The target is a DinB family protein from Fulvitalea axinellae. Its binding site combines a helical surface, bearing histidines and small or aliphatic side chains, with loops that supply charged residues and a pair of phenylalanines.

Target sequence: MPTHFYLHLMKKFLAFFFTLSFLSQANAQEGHSFADEFTPVWQRAKAYTLELAELMPEEKYGYKPTEDIMSFREHLQHLIKNFAALQTYVTGNKQCELSDKTANLDQLDKKQLIALTGQAFDFIDKLANNTSDAEAQAPLAKPFFAKGVDMNKRKIFYLLRDHTTHHRGQLVIYLRMNGIKPPRYRGW

Starting design, a 67-residue minibinder: MVEMSKEEKEELKRLLQKAIDSGSGSESKRLRRLGNRFLRYLATSSDDDDDDDDEVFDALVRYLLFY

Modelled complex:
């Protein structure tokens, strides 16, 4: 048999194996398509929120636009507590590492509160990365706030992101009201 | 281990409802202390303590989603 025939056949085997490897890697990522979609957006939300928190001077963390709304620091505390509470619908457990850290929220300085806020985002990121597509889509018992909606874990993660966006949008205004230029939009 | 009395849990529920009803996002010091203590209490308590805890937890979630 000619040597060109064997070389041609060997090239076809090489191309086939490269194709199989690529398809296998793509299939593995399809099993976590929710996490792969969610976590980059969540990490941008983390970075954006922390950037806003860094820009606000510590002496203005108590700033309220009016007496009857949250202060700048209370928004960050509220996010941490929101994450600690809503994770229950993902894990099935009211206990989590964030709940232990809520005892001293009022006593944290700016640097400590920013660090804890970052840890709270990382906790949700870990939960998302540990949620398979099958788990994300599986039905959940309806929480009281979701009447008339079929609930699953994916929708809990959307609620976490939506609520974070809601508070982050307010913090942009707090910066502007104090003469501080906010970062460019990067929510998506 | 953090303890919370029945009276403290009922007070927290009332303060949460009052905050929701007023439309105010600003927390009183008492509401904040009790809410933070309740989250810590949940983190350190056994699941067997949960009969009234679910009502307080749902009130807290409602408040935390209100704003």

Nothing here is measured: all structures and effects on binding come from computational prediction. Each mutant is compared with the parent, the best design so far.

## Proline at 64

Is Leu64Pro predicted to strengthen or weaken binding? It is predicted to weaken it greatly. The binder's Leu64, in its third helix, packs against target His78 and Lys81, and its backbone hydrogen-bonds to target His78 and His163. The mutant cannot be placed reliably. Proline probably distorts the helix that presents this backbone.

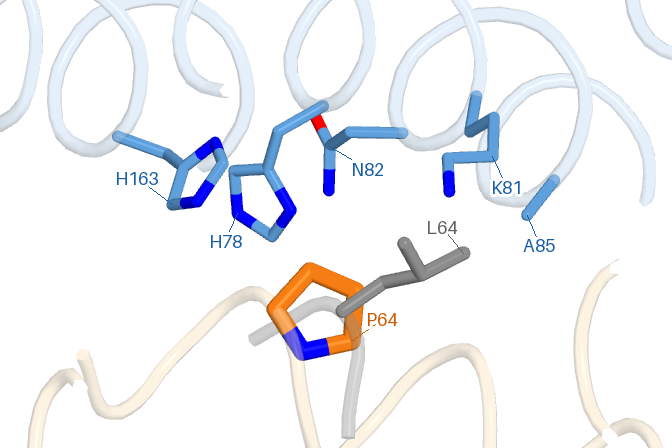
Leu64Pro near target His78, Lys81 and His163, with the old side chain gray, the new one orange and target residues blue. Only one of the repeated predictions is pictured each time, with dashes for its possible hydrogen bonds; some don't hold up in repeat predictions, and the text doesn't count them.

## Phenylalanine at 58

Does Asp58Phe enhance, reduce or preserve predicted affinity? It reduces it. In the third helix, the binder's Asp58 rests against target Phe144. The new ring meets target Pro143 and Phe145 instead, while binder Tyr67 loses its backbone hydrogen bond to target His166. The added bulk may shift the helix.

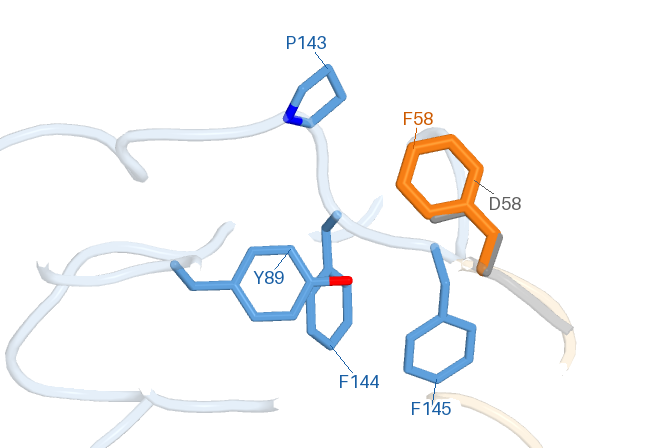
Asp58Phe beside target Pro143, Phe144 and Phe145.

## Glutamate at 61

Does Val61Glu cost any predicted binding? Yes, a great deal. The binder's Val61, a turn further along, nestles against target Phe144 and Phe145, and the mutant has no dependable bound structure. A carboxylate would likely give up water here with little compensation from the rings.

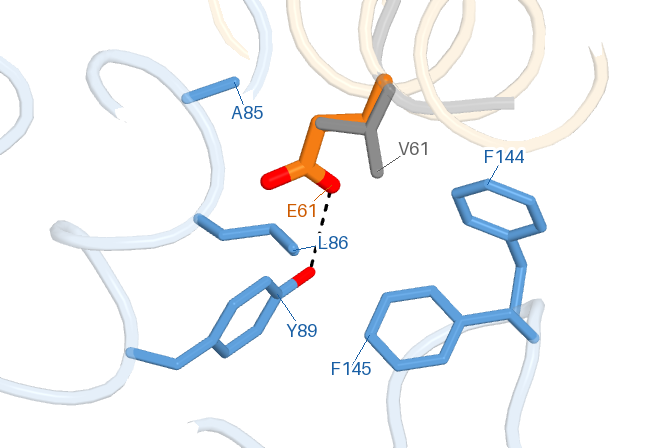
Val61Glu with target Tyr89, Phe144 and Phe145.

## Lysine at 57

Is Phe57Lys a predicted gain, a loss or neutral? A loss. The binder's Phe57 lies across target Ala85, Thr88 and Lys94, but with lysine the pose becomes uncertain. A flexible, charged chain probably covers this patch poorly and may repel the target lysine.

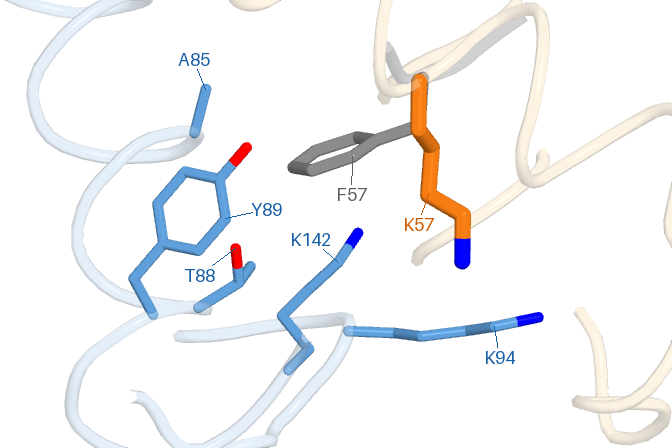
Phe57Lys facing target Ala85, Thr88 and Lys94.

## Positions 43, 54 and 64

How does predicted binding shift, if at all, with Ala43Ile/Asp54Arg/Leu64Glu? It falls sharply. In the parent, Ala43 touches target Ser99, Asp54 forms a salt bridge with target Lys94, and Leu64 sits against target His78 and Lys81. No convincing complex emerges for the mutant. Crowding, charge reversal and burial of an acid could each contribute.

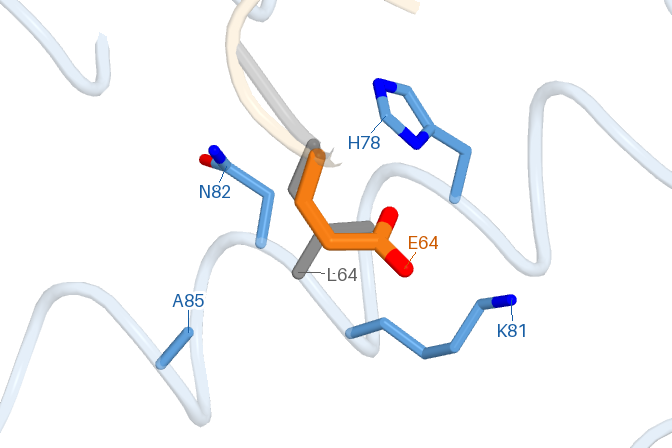
Leu64Glu near target His78, Lys81, Asn82 and Ala85.

## Leucine at 57

Does Phe57Leu do anything to predicted binding? Yes, it weakens it. As with lysine, the pose is too uncertain to assign contacts. Since leucine is also nonpolar, the patch around target Ala85 and Thr88 seems to need the breadth or flatness of a ring.

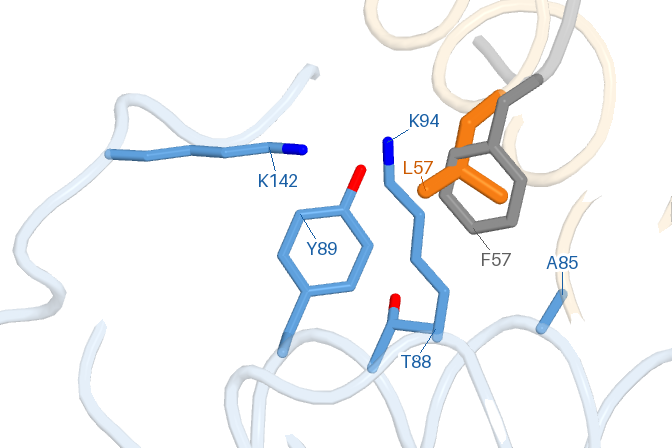
Phe57Leu facing target Ala85, Thr88 and Lys94.

## Phenylalanine at 64

Should Leu64Phe tighten or loosen the modelled interaction? It loosens it. The binder's Phe64 keeps leucine's backbone hydrogen bonds and its packing on target His78 and Lys81. Elsewhere, binder Arg32 stops packing against target Asp106. The ring may fit less comfortably, but these contacts do little to explain the decline.

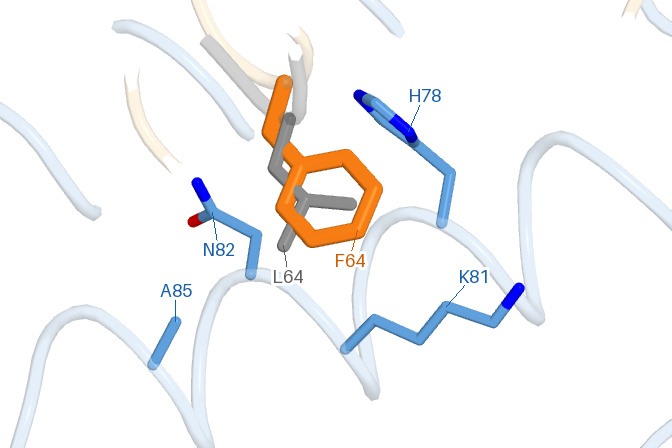
Leu64Phe beside target His78, Lys81 and Asn82.

## Alanine at 24

Is Ser24Ala expected to be affinity-enhancing, affinity-reducing or affinity-neutral? Affinity-neutral. Ser24, in a binder loop, hydrogen-bonds to the backbone of target Asp68, which alanine only grazes. Binder Asp54 also loses its salt bridge to target Lys94, while binder Phe57 reaches target Tyr89. The hydroxyl appears dispensable, and the parent stays.

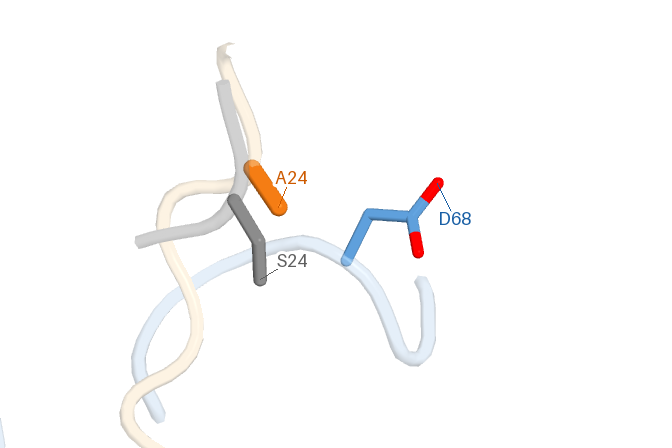
Ser24Ala next to target Asp68.

## Positions 26, 44 and 58

Does Ser26Phe/Thr44Ser/Asp58Tyr carry a cost in predicted binding? Yes, binding is expected to drop. Binder position 26 loses its hydrogen bond to target Lys64, and neighbouring Gly25 loses its backbone bond to target Asp68. Position 44 had little contact to lose. Binder Tyr58 trades target Phe144 for Phe145, and the bond to target His166 disappears, as it does with Asp58Phe. Either new ring could be responsible.

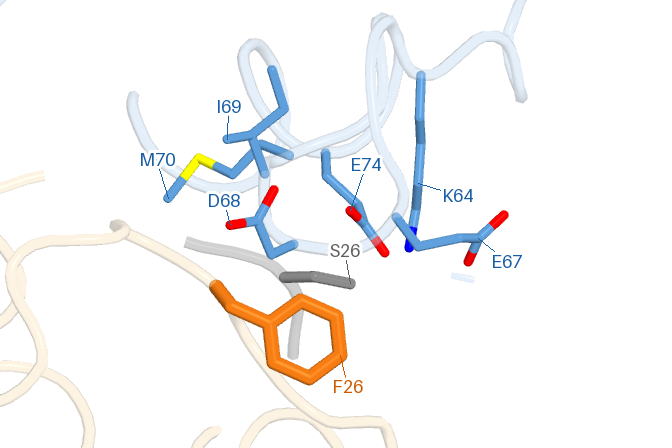
Ser26Phe near target Lys64, Asp68 and Ile69.

## Phenylalanine at 67

Does Tyr67Phe count as a gain, a loss or neutral in predicted binding? A gain. With or without its hydroxyl, the binder's terminal residue packs on target Met70 and makes backbone hydrogen bonds to target His166 and His167. Binder Phe57 additionally reaches target Tyr89. Shedding an unpartnered polar group may help, though the contacts leave the cause open. This mutant becomes the parent.

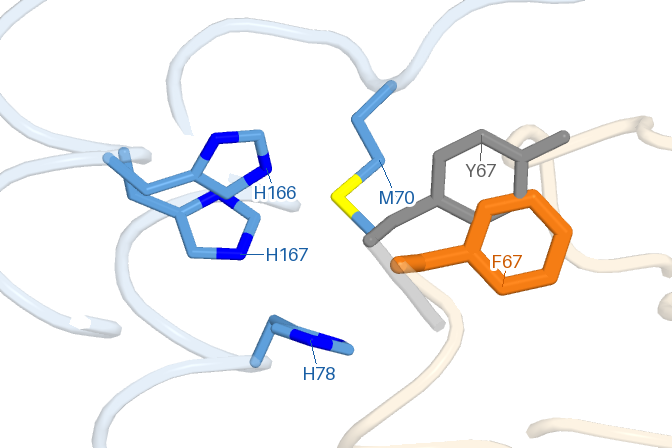
Tyr67Phe with target Met70, His166 and His167.

## Positions 25, 62 and 65

Which way, if any, does Gly25Ala/Arg62Met/Leu65Val move predicted binding? It hardly moves. Binder Ala25 lacks glycine's backbone bond to target Asp68, and position 62 switches from target Phe144 to Phe145. Binder Val65 keeps leucine's contacts with target Phe145 and Leu159 and adds Leu86. Gains and losses may cancel, and these edits are not kept.

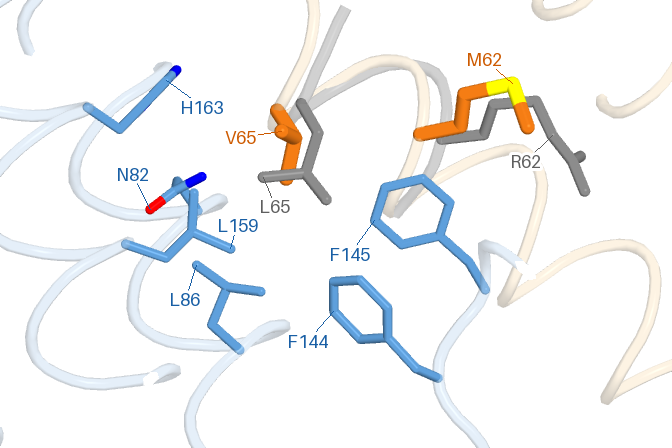
Leu65Val and Arg62Met near target Leu86, Phe144, Phe145 and Leu159.

## Threonine at 46

Does Ser46Thr affect predicted binding at all? Not really. The binder's loop residue Ser46 just brushes target Gln95, and threonine makes no lasting contact. Binder Ala43 gains a backbone hydrogen bond to that glutamine without evident benefit, so the parent stays.

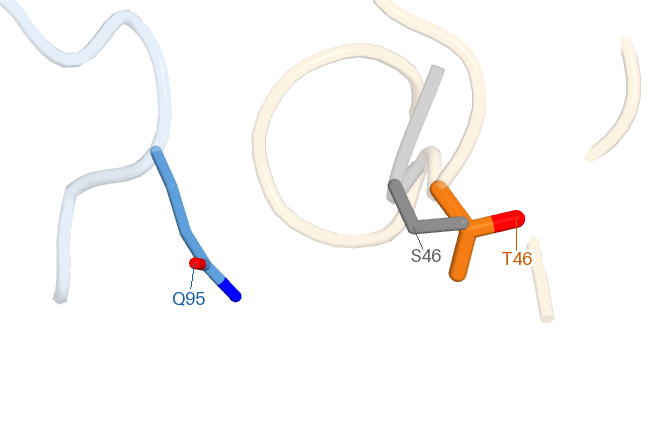
Ser46Thr near target Gln95.

## Positions 32, 40 and 62

Is binding predicted to be stronger or weaker with Arg32Leu/Arg40Glu/Arg62Val? Much weaker. The binder's Arg32, in the second helix, forms salt bridges with target Glu74 and Asp106, which leucine cannot replace. Binder position 40 gives up its packing on target Ala103 and brings an acid near target Asp100, while position 62 moves from target Phe144 to Phe145. Lost charge pairing is a plausible cause, but no edit is isolated.

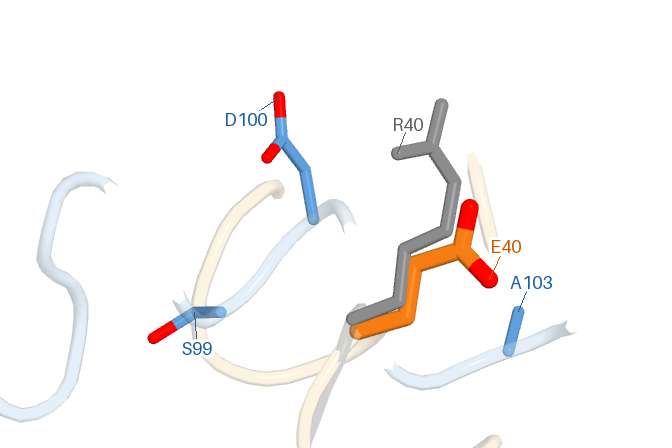
Arg40Glu near target Ser99, Asp100 and Ala103.

## Positions 54, 63 and 64

Does Asp54Thr/Tyr63Trp/Leu64Phe raise, lower or maintain predicted affinity? It lowers it greatly. Binder Thr54 cannot keep the salt bridge to target Lys94, although binder Asp48 picks one up. The binder's Trp63 packs on target Met70 and His78, where tyrosine made little contact, and its Phe64 extends to target Asn82 and Ala85. Meanwhile, its Phe57 leaves target Thr88. Leu64Phe is unfavorable alone in the starting design, and adjacent large rings may compound the problem.

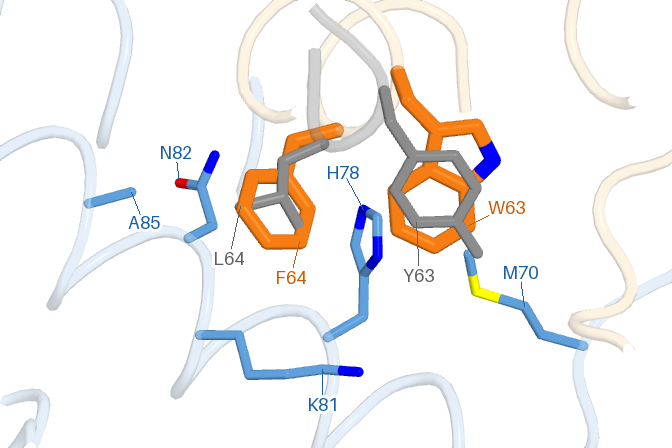
Leu64Phe and Tyr63Trp with target Met70, His78, Lys81 and Ala85.

## Positions 27, 62 and 63

Is there a predicted price for Glu27Phe/Arg62His/Tyr63Arg? Yes, a steep one. In the parent, Glu27 pairs with target Lys81, Arg62 leans on target Phe144, and Tyr63 skims target His78. The mutant yields no trustworthy pose. Phenylalanine cannot form the salt bridge, but its share of the loss is unknown.

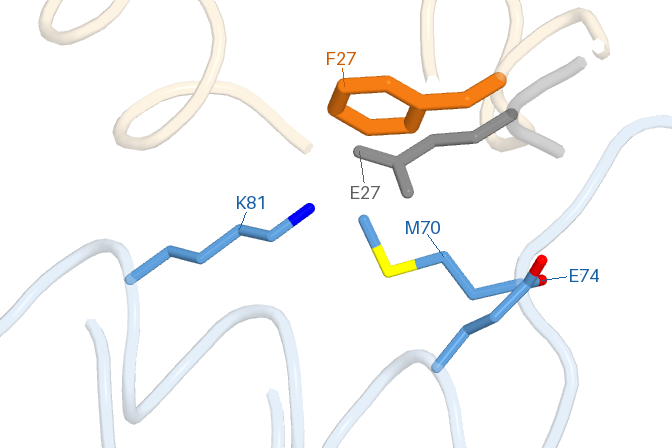
Glu27Phe near target Met70, Glu74 and Lys81.

## Histidine at 64

Is the predicted effect of Leu64His a gain, a loss or neutral? A large loss. The binder's His64 keeps leucine's contacts and adds hydrogen bonds to target His78 and Asn82, yet binder Asn36 comes away from target Thr102. A polar ring may be costly to bury here or may displace the binder. Along with proline and phenylalanine, it suggests that leucine's shape and nonpolar character both matter.

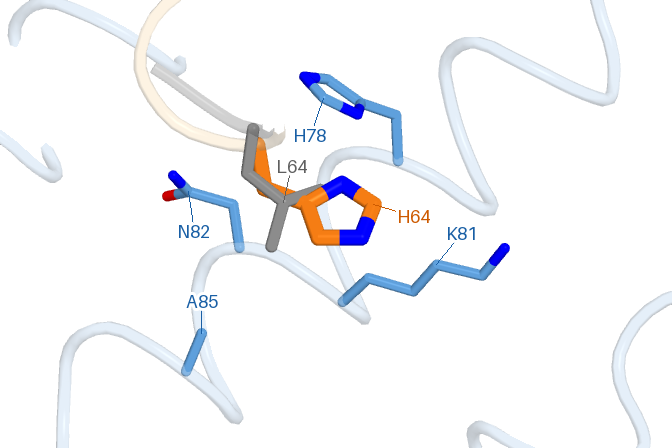
Leu64His beside target His78, Lys81 and Asn82.

## Asparagine at 65

How does predicted binding respond to Leu65Asn? It stays about level. The binder's Leu65 packs on target Phe145 and Leu159, whereas asparagine hydrogen-bonds to target Asn82. Binder Asp58 and Arg62 now touch target Phe145. The new contacts may offset the old, making this position more forgiving than its neighbour. The parent is retained.

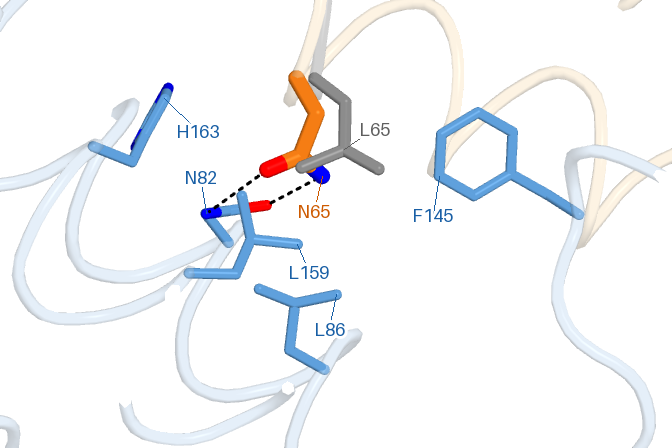
Leu65Asn among target Asn82, Phe145 and Leu159.

## Positions 49, 55 and 65

Does Asp49Glu/Glu55Ala/Leu65Ile change predicted binding? Yes, it strengthens it. Binder positions 49 and 55 make no persistent target contact before or after. Binder Ile65 keeps target Phe145 and Leu159 and adds Leu86, while binder Phe57 exchanges target Tyr89 for Lys142. Better packing is plausible, but valine also reaches target Leu86 in a neutral mutant, and alanine may stabilize the binder's helix. No edit can take sole credit, and all three are kept.

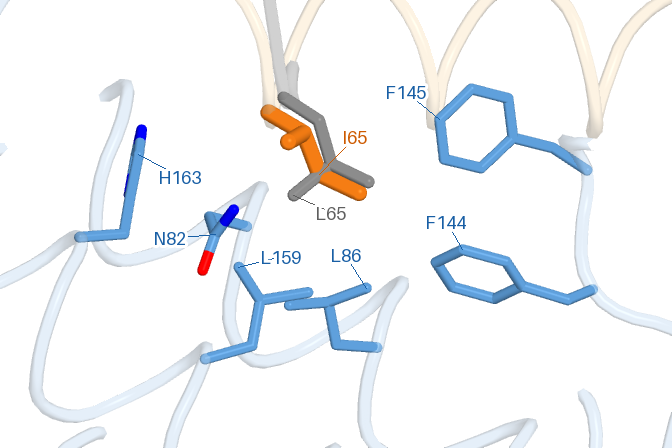
Leu65Ile among target Leu86, Phe145 and Leu159.

## What the target wants

The best design carries Asp49Glu/Glu55Ala/Leu65Ile/Tyr67Phe. It has a confidently modelled interface and is predicted to bind far better than the starting design.

Its sequence: MVEMSKEEKEELKRLLQKAIDSGSGSESKRLRRLGNRFLRYLATSSDDEDDDDDAVFDALVRYLIFF

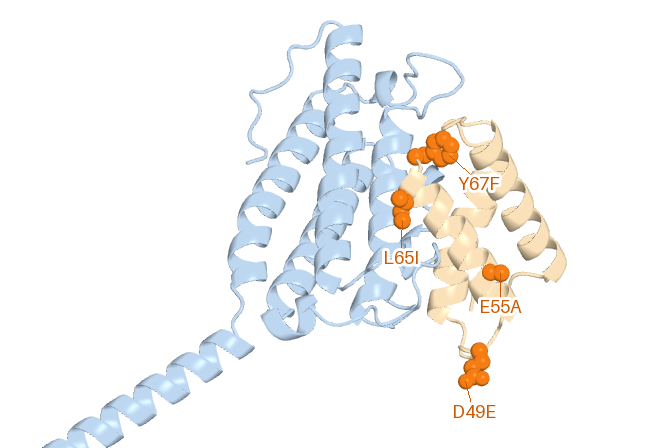
The whole final complex, with the target pale blue, the binder pale orange and side chains that differ from the start as orange spheres.

The predictions favor a well-fitted nonpolar face on the binder's third helix: phenylalanine at 57 over target Ala85 and Thr88, valine at 61 against target Phe145, and leucine at 64 against target His78 and Lys81. Position 65 is more tolerant, with isoleucine in the best design. At 67 they prefer phenylalanine to tyrosine, with the backbone bonded to target His166 and His167.

Around this face, they favor keeping binder Arg32 for target Glu74 and Asp106, binder Glu27 for target Lys81, and a small polar residue at 26 for target Lys64, although that evidence comes from combined edits. Binder positions 24 and 46 accept conservative changes.

They disfavor lysine or leucine at 57, an aromatic ring at 58, an acid at 61, and proline, phenylalanine or histidine at 64. Extra contacts alone do not ensure better predicted binding.